# A nanobody against the ATP synthase epsilon chain

An exposed β-sheet poses an awkward chemical problem for a binder. Its nonpolar side chains offer surface to bury, but they lie among charged groups and backbone atoms that give up water at a cost unless they find new partners. The chosen site on the ATP synthase epsilon chain presented such a mixture, with leucines, valines and lysines on strands flanked by partly polar loops. The binder was a nanobody (VHH) of 117 residues. All structures and binding effects described here were computed, not measured, and may be mistaken.

Target sequence: MLKIKIITKNKTIESNLEANSIIMPTTLGPAGVLNNHDNMVILLNVGIAVVECVNEKRKYLIKNGVCKILNNSITLLCDNCETKEEINIKQAKMDKEKYQKEVDQININKDEYQKSYKKLEEAKFKIMMMEN

Starting nanobody: QVQLVESGGGLVQSGDSLRLSCTASGRISRFALLGWYRQAPGKRRELVADIILEDIKEYADSVKGRFTISRDNTKDTVYLQMNSLKPEDTAVYYCNAMRVYSSTSYWGKGTQVTVSS

Predicted complex (target, then binder):
């Protein structure tokens, strides 16, 4: 079985989660990992990681980061990671509306646009995670 | 093809410090992961410390607060500063490097660290 660790700068989200598979958002698109995957370092995008455990699926909203795959040990080192239980759906819908307006109004300053766009995408993924 | 060469190992007493160096034959800035592993007799090779994407550092619990990993891209060298050494730190220490999205892992031949009580 896979042994999955999920860590952010501030805390350990999962220290040794046993799983059959994980699907991750990567900079090359969604990637699936099963037992005996080659050793690899993968760049994570914002999106939803899905871990297939024995009796359940667990979902994690991943904000950029890196994944290290070594001998069925998978370590996600993320800027941030949220579970379904940590998401406030009302706040996410409010954030989506707010950052959509900012993205539509901030077209001259590239840095502010990119920051607001990332927050908009995060809000969209939070809503998506709660609706599935 | 990149070669990794470790140096700085040796025989020391408990409580001493050692600094390991790992010099690459190519640019280390092209690697997403640079790290140190160790293998004691009869045990699996285990992570000691690594640096991921320049500044994300990871340490084994057994070495936190005693060991420090660092890198110098201008010298293409990765360092492991080992303080307050214990007999259980005795092992062959290996330098490791990996690129993103590549299954190729580069390893040095290792350097022996022996800590006597």
């Amino acid at each position: 079985m896979l042994k999955i660790k999920i860590i952010t700068k501030n805390k350990t989200i999962e220290s040794n989660l046993e799983a059959n598979s994980i699907i991750m958002p990567t900079t090359l698109g969604p990637a699936g990992v099963l037992n005996n995957h080659d050793n690899m370092v993968i760049l994570l995008n914002v999106g939803i990681a899905v871990v297939e455990c024995v009796n359940e699926k667990r979902k994690y909203l991943i904000k950029n980061g890196v994944c290290k795959i070594l001998n069925n040990s998978i370590t996600l080192l993320c800027d941030n990671c949220e579970t379904k239980e940590e998401i406030n759906i009302k706040q996410a819908k409010m954030d989506k509306e707010k950052y959509q307006k900012e993205v539509d109004q901030i077209n001259i300053n590239k840095d502010e646009y990119q920051k607001s766009y990332k927050k908009l995408e995060e809000a969209k993924f939070k809503i998506m995670m709660m609706e599935n | 093809q990149v070669q990794l060469v470790e140096s700085g190992g040796g025989l020391v007493q408990s409580g001493d410090s050692l600094r390991l160096s790992c010099t690459a034959s190519g640019r280390i800035s092209r690697f997403a992961l640079l790290g140190w592993y160790r293998q004691a007799p009869g045990k699996r090779r285990e992570l000691v410390a690594d640096i991921i994407l320049e500044d994300i550092k990871e340490y084994a619990d057994s070495v936190k607060g005693r060991f420090t990993i660092s890198r110098d891209n201008t010298k293409d060298t990765v360092y492991l500063q080992m303080n307050s050494l214990k007999p259980e730190d005795t092992a062959v220490y290996y330098c490791n490097a990996m690129r993103v999205y590549s299954s190729t892992s580069y390893w040095g031949k290792g350097t022996q660290v022996t800590v006597s009580s």

Residues are numbered sequentially along each chain, not by an antibody numbering scheme. In the starting model, the nanobody's CDR1 residue Leu33 lay against the target's Val41 and Lys68. In CDR2, Asp50 and Glu58 formed salt bridges with Lys68, while Ile52 and Leu53 met the target's Val66, Leu77 and Leu43. CDR3 ran alongside target residues 38 to 43.

Every replacement was made in the nanobody, and each trial was compared with the working design, the highest-ranked sequence up to that point.

## CDR2 and the face of the sheet

Trial 1 introduced p.Glu58Tyr in CDR2, and the variant ranked far worse. Glutamate had paired with the target's Lys68, whereas the tyrosine variant could not be placed reliably on the target, so its contacts were unknown. Exchanging a carboxylate for a bulky neutral ring plausibly removed an electrostatic anchor. Glu58 was retained.

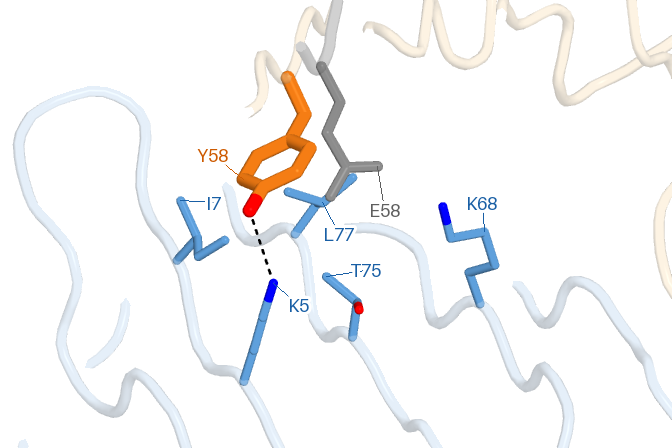
The p.Glu58Tyr replacement near target Lys5, Lys68 and Leu77, with the old side chain gray, the new one orange and target residues blue, as in all the close-ups. Dashes in these pictures mark polar contacts in a single prediction; some don't hold up in repeat predictions, and the text doesn't count them.

In trial 2, p.Ile56Tyr, also in CDR2, gave a better predicted binder. Isoleucine had only grazed the target's Leu77. Tyrosine lay across Gly65, Val66 and Leu77 and made a hydrogen bond to Asp79. Its long, flat side chain appeared to suit a nonpolar patch with a polar rim, and Tyr56 entered the working design.

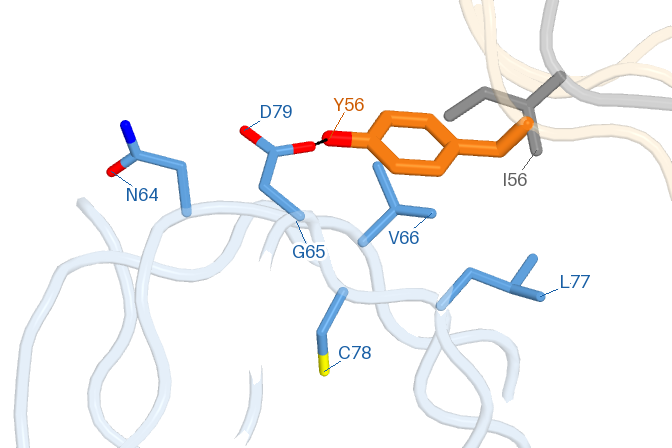
The p.Ile56Tyr replacement beside target Gly65, Val66, Leu77 and Asp79.

With p.Tyr56Lys in trial 3, computed binding went down. Lysine formed a salt bridge with the target's Asp79 but gave up the ring's contacts with Gly65, Val66 and Leu77. An ion pair at the rim apparently could not repay the loss of that packing, and tyrosine stayed.

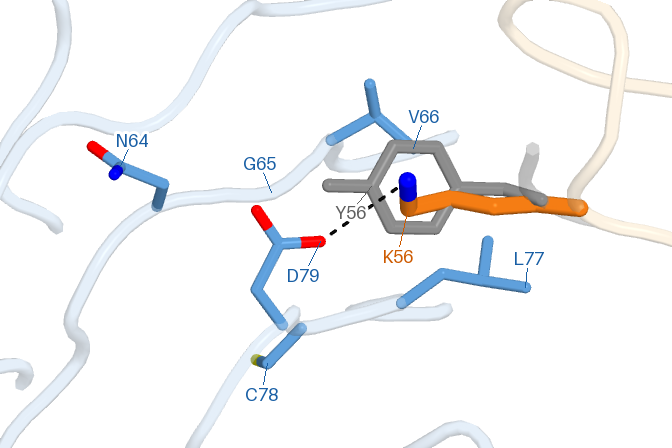
The p.Tyr56Lys replacement near target Val66, Leu77 and Asp79.

## CDR3 and the strand bearing Val41

Trial 4 tested p.Tyr101His in CDR3, which ranked about the same. Tyrosine had hydrogen-bonded to the target's Thr27 and to the backbones of Thr27 and Leu43, while touching Leu28 and Ile42 as well as Leu43. Its own backbone paired with that of Val41. Histidine preserved all of this except the bond to the Thr27 backbone, and a few contacts shifted elsewhere. The smaller polar ring seemed an adequate substitute but offered no advantage, so it was not adopted.

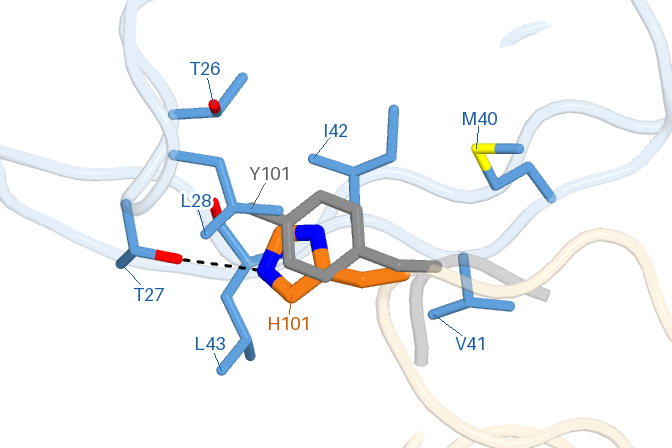
The p.Tyr101His replacement among target Thr27, Leu28, Val41, Ile42 and Leu43.

The neighboring replacement p.Ser102His, in trial 5, left computed binding essentially unchanged. Both serine and histidine made only marginal contact with the target's Asn39, Met40 and Val41, suggesting that this side chain lay largely outside the interface. Serine was kept.

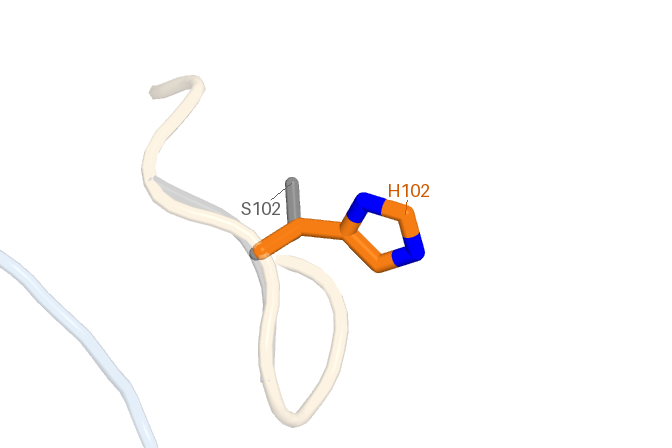
The p.Ser102His replacement, with no target residue near enough to be drawn.

Trial 6 shortened a CDR3 side chain through p.Val100Ala, a change expected to enhance affinity. Alanine touched the target's Leu43 just as valine had. The new contacts arose elsewhere, between the nanobody's Tyr101 and target Thr26, and between its Glu58 and target Leu77. Removing the branched side chain may have let the nanobody settle more closely, although the local contacts alone did not explain the gain. Ala100 was carried forward.

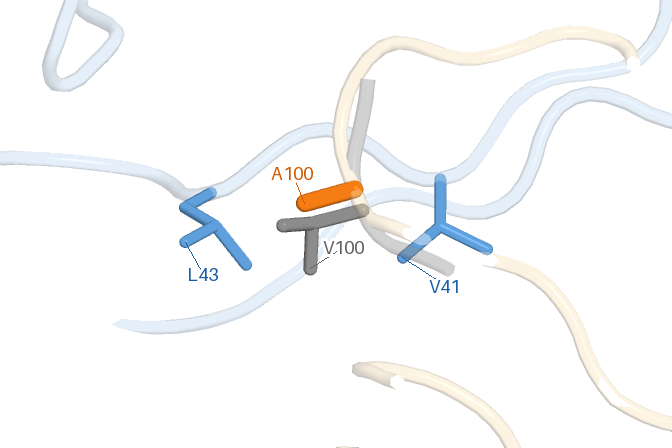
The p.Val100Ala replacement beside target Val41 and Leu43.

In trial 7, the CDR3 replacement p.Ser103Lys ranked neither higher nor lower to any clear degree. Serine had rested against the target's Asp38, and lysine added a salt bridge to that contact. An ion pair with a loop residue can be worth little if water already solvates both charges well, which may have been the case here. Ser103 remained.

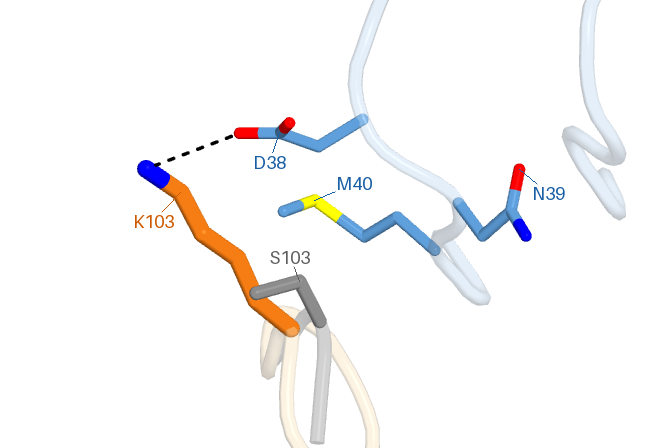
The p.Ser103Lys replacement near target Asp38, Asn39 and Met40.

Trial 8 returned to position 101 with p.Tyr101Asn and produced a comparable predicted binder. Asparagine lost the ring's contacts with target Thr26 and Ile42 and the bond to the Thr27 backbone. It still hydrogen-bonded to Thr27 and the Leu43 backbone, touched Leu28 and Leu43, and paired through its main chain with Val41. Elsewhere, the nanobody's Tyr56 shifted from target Gly65 and Val66 toward Ile7. Taken with the histidine result, this suggested that the shared hydrogen bonds mattered more than an aromatic ring. The working design kept Tyr101 at this stage.

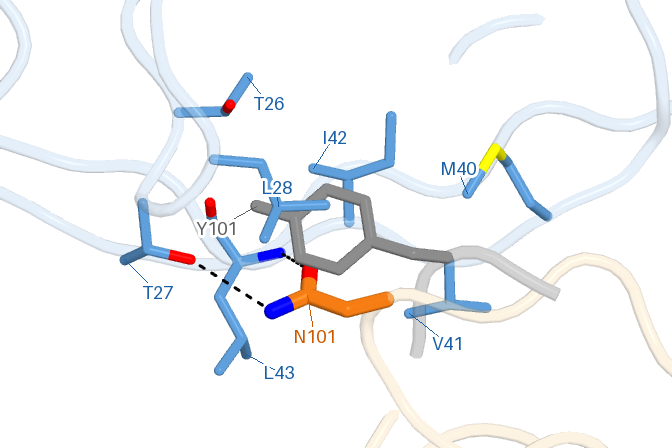
The p.Tyr101Asn replacement among target Thr27, Leu28, Val41 and Leu43.

## The surface from Leu43 to Leu77

Trial 9 combined p.Asp50Gln in CDR2 with p.Ala100Leu in CDR3, and the pair ranked far lower. Asp50 had formed a salt bridge with the target's Lys68, and Ala100 had sat against Leu43, but the variant yielded no trustworthy binding geometry. Loss of the charge, crowding by leucine, or both could have been responsible. Neither replacement was kept.

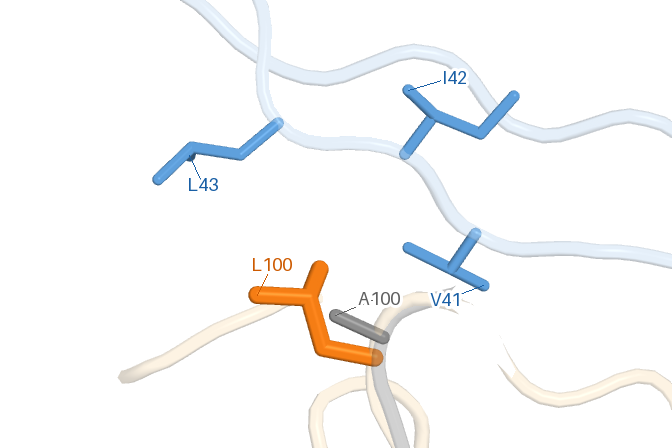
The p.Ala100Leu replacement beside target Val41, Ile42 and Leu43.

In trial 10, p.Leu53Phe in CDR2 and p.Tyr101Arg in CDR3 together made a much poorer predicted binder. Leu53 had contacted the target's Leu43 and Val66, while Tyr101 had supplied the hydrogen bonds around Thr27. Again the modelled complex was too uncertain to reveal new contacts. Phenylalanine might have been too bulky, or arginine too long and highly charged, but the trial could not separate these possibilities. Both were discarded.

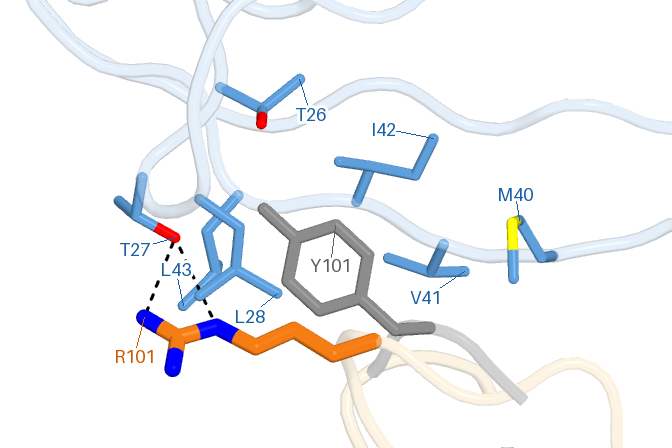
The p.Tyr101Arg replacement near target Thr27, Leu28, Val41 and Leu43.

Trial 11 paired p.Leu33Glu in CDR1 with p.Tyr56Trp in CDR2, a combination expected to reduce affinity. Glu33 kept leucine's contact with the target's Val41 and formed a salt bridge with Lys68, but the nanobody's Glu58 lost its own bridge to that lysine. Tryptophan still touched Leu77, yet exchanged Gly65, Val66 and Asp79 for Thr8, Lys9 and Cys78. Competition among carboxylates and displacement of the ring were both plausible costs, and neither was isolated. The working design was unchanged.

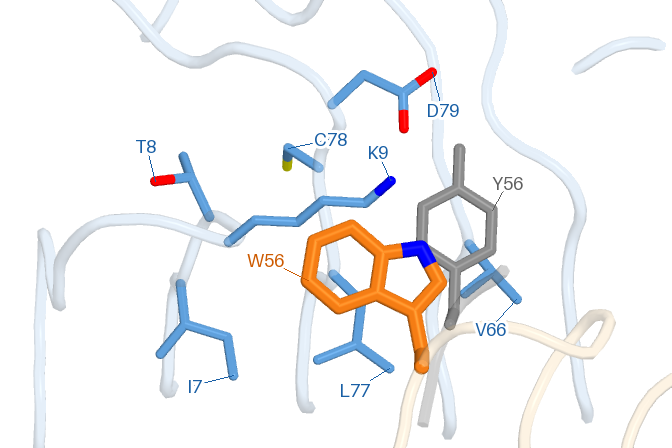
The p.Tyr56Trp replacement near target Thr8, Lys9, Leu77 and Cys78.

After p.Tyr56Asn in trial 12, computed binding went down sharply. Tyrosine had spanned the target's Gly65, Val66, Leu77 and Asp79, whereas asparagine scarcely reached Leu77. The amide that had sufficed at position 101 was apparently too short and polar here. Along with the isoleucine and lysine results, this pointed to a need for both reach and a broad packing surface, so Tyr56 stayed.

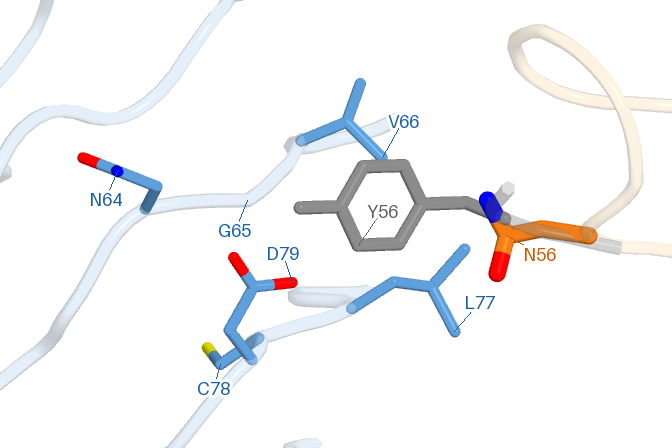
The p.Tyr56Asn replacement near target Val66, Leu77 and Asp79.

Trial 13 joined p.Ile52Leu in CDR2 to p.Tyr101Asn in CDR3, and this variant ranked better. In the working design, Ile52 had contacted only the target's Val66, whereas leucine, which branches farther from the backbone, reached Val41, Val66, Lys68 and Leu77. The nanobody's Glu58 also gained a salt bridge with target Lys5. Asn101 made the same contacts as in trial 8, and Tyr56 again shifted toward Ile7. Because p.Tyr101Asn alone had been neutral in the same background, the gain probably came from Leu52, though cooperation between the two could not be excluded. Both entered the working design.

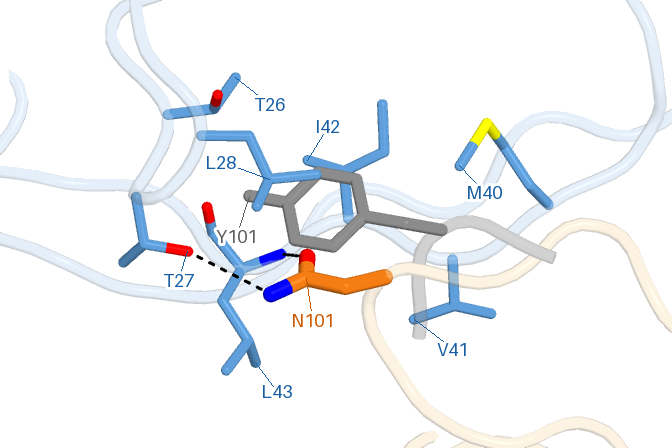
The p.Tyr101Asn replacement, made here together with p.Ile52Leu, beside target Thr27, Leu28, Val41 and Leu43.

## CDR2 beside Val66 and Lys68

In trial 14, p.Leu53Ile made no appreciable difference to the ranking. Either isomer rested against the target's Val66, so the position of the branch seemed unimportant at this more limited contact. Leucine was retained.

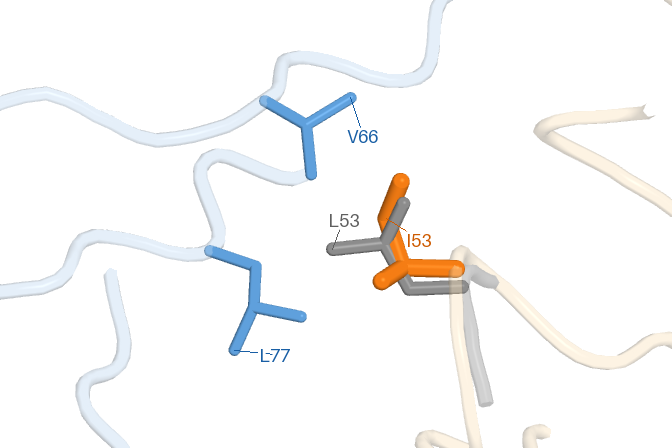
The p.Leu53Ile replacement near target Val66 and Leu77.

Trial 15 made p.Asp50Thr, which gave a poorer predicted binder. Aspartate had lain against the target's Lys68 and formed a salt bridge with it. Threonine offered a neutral hydrogen bond instead, and a new contact between the nanobody's Leu33 and target Leu70 did not make up the difference. This suggested that the charge itself mattered, consistent with the glutamine-containing variant of trial 9. Asp50 was kept.

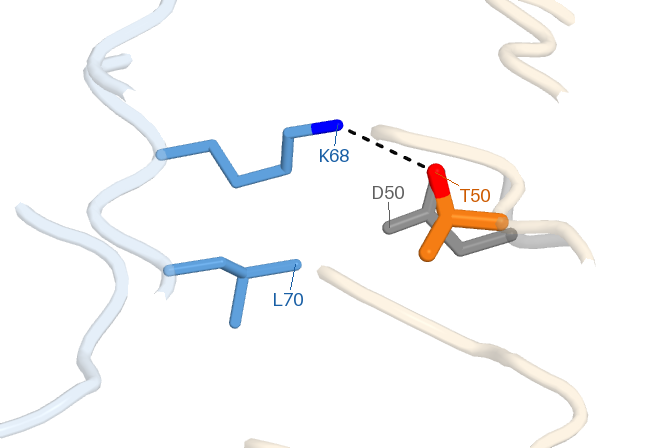
The p.Asp50Thr replacement near target Lys68 and Leu70.

## The resulting complex

The best design overall came from trial 13 and carried p.Ile52Leu, p.Ile56Tyr, p.Val100Ala and p.Tyr101Asn. It ranked far better than the starting nanobody, and its interface was predicted with confidence.

Final nanobody: QVQLVESGGGLVQSGDSLRLSCTASGRISRFALLGWYRQAPGKRRELVADILLEDYKEYADSVKGRFTISRDNTKDTVYLQMNSLKPEDTAVYYCNAMRANSSTSYWGKGTQVTVSS

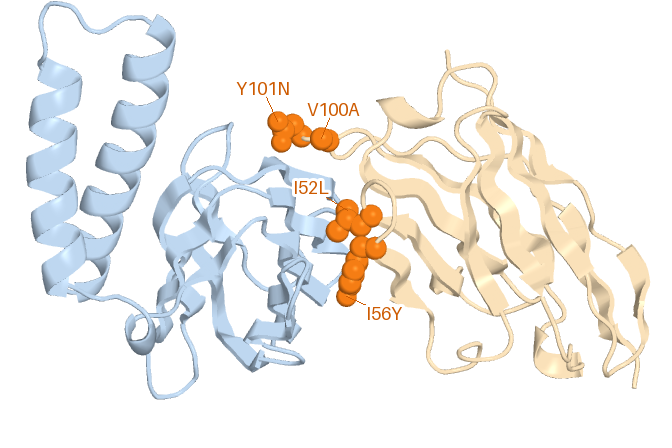
The whole final complex, with the target pale blue, the nanobody pale orange and the side chains that differ from the start shown as orange spheres.

## What the target wants from a binder

On the sheet face, the predictions favored acidic side chains at nanobody positions 50 and 58, both paired with target Lys68 and the latter also with Lys5. They favored leucine at 52, among target Val41, Val66, Lys68 and Leu77, and tyrosine at 56, which finally lay against Ile7 and Leu77. Either leucine or isoleucine served at 53.

In CDR3, the predictions favored a small residue at 100, beside target Leu43. Position 101 accepted tyrosine, histidine or asparagine, all neutral hydrogen-bonding residues that engaged Thr27 and the Leu43 backbone while preserving main-chain pairing with Val41. The replacements tried at 102 and 103 added nothing clear.

The predictions argued against removing either carboxylate near Lys68 and against a short or charged side chain at 56. Glu33, Phe53, Trp56, Leu100 and Arg101 warranted caution, but each had been tested only in a pair. A new salt bridge was not in itself enough to raise predicted affinity, least of all when it came at the expense of nonpolar packing.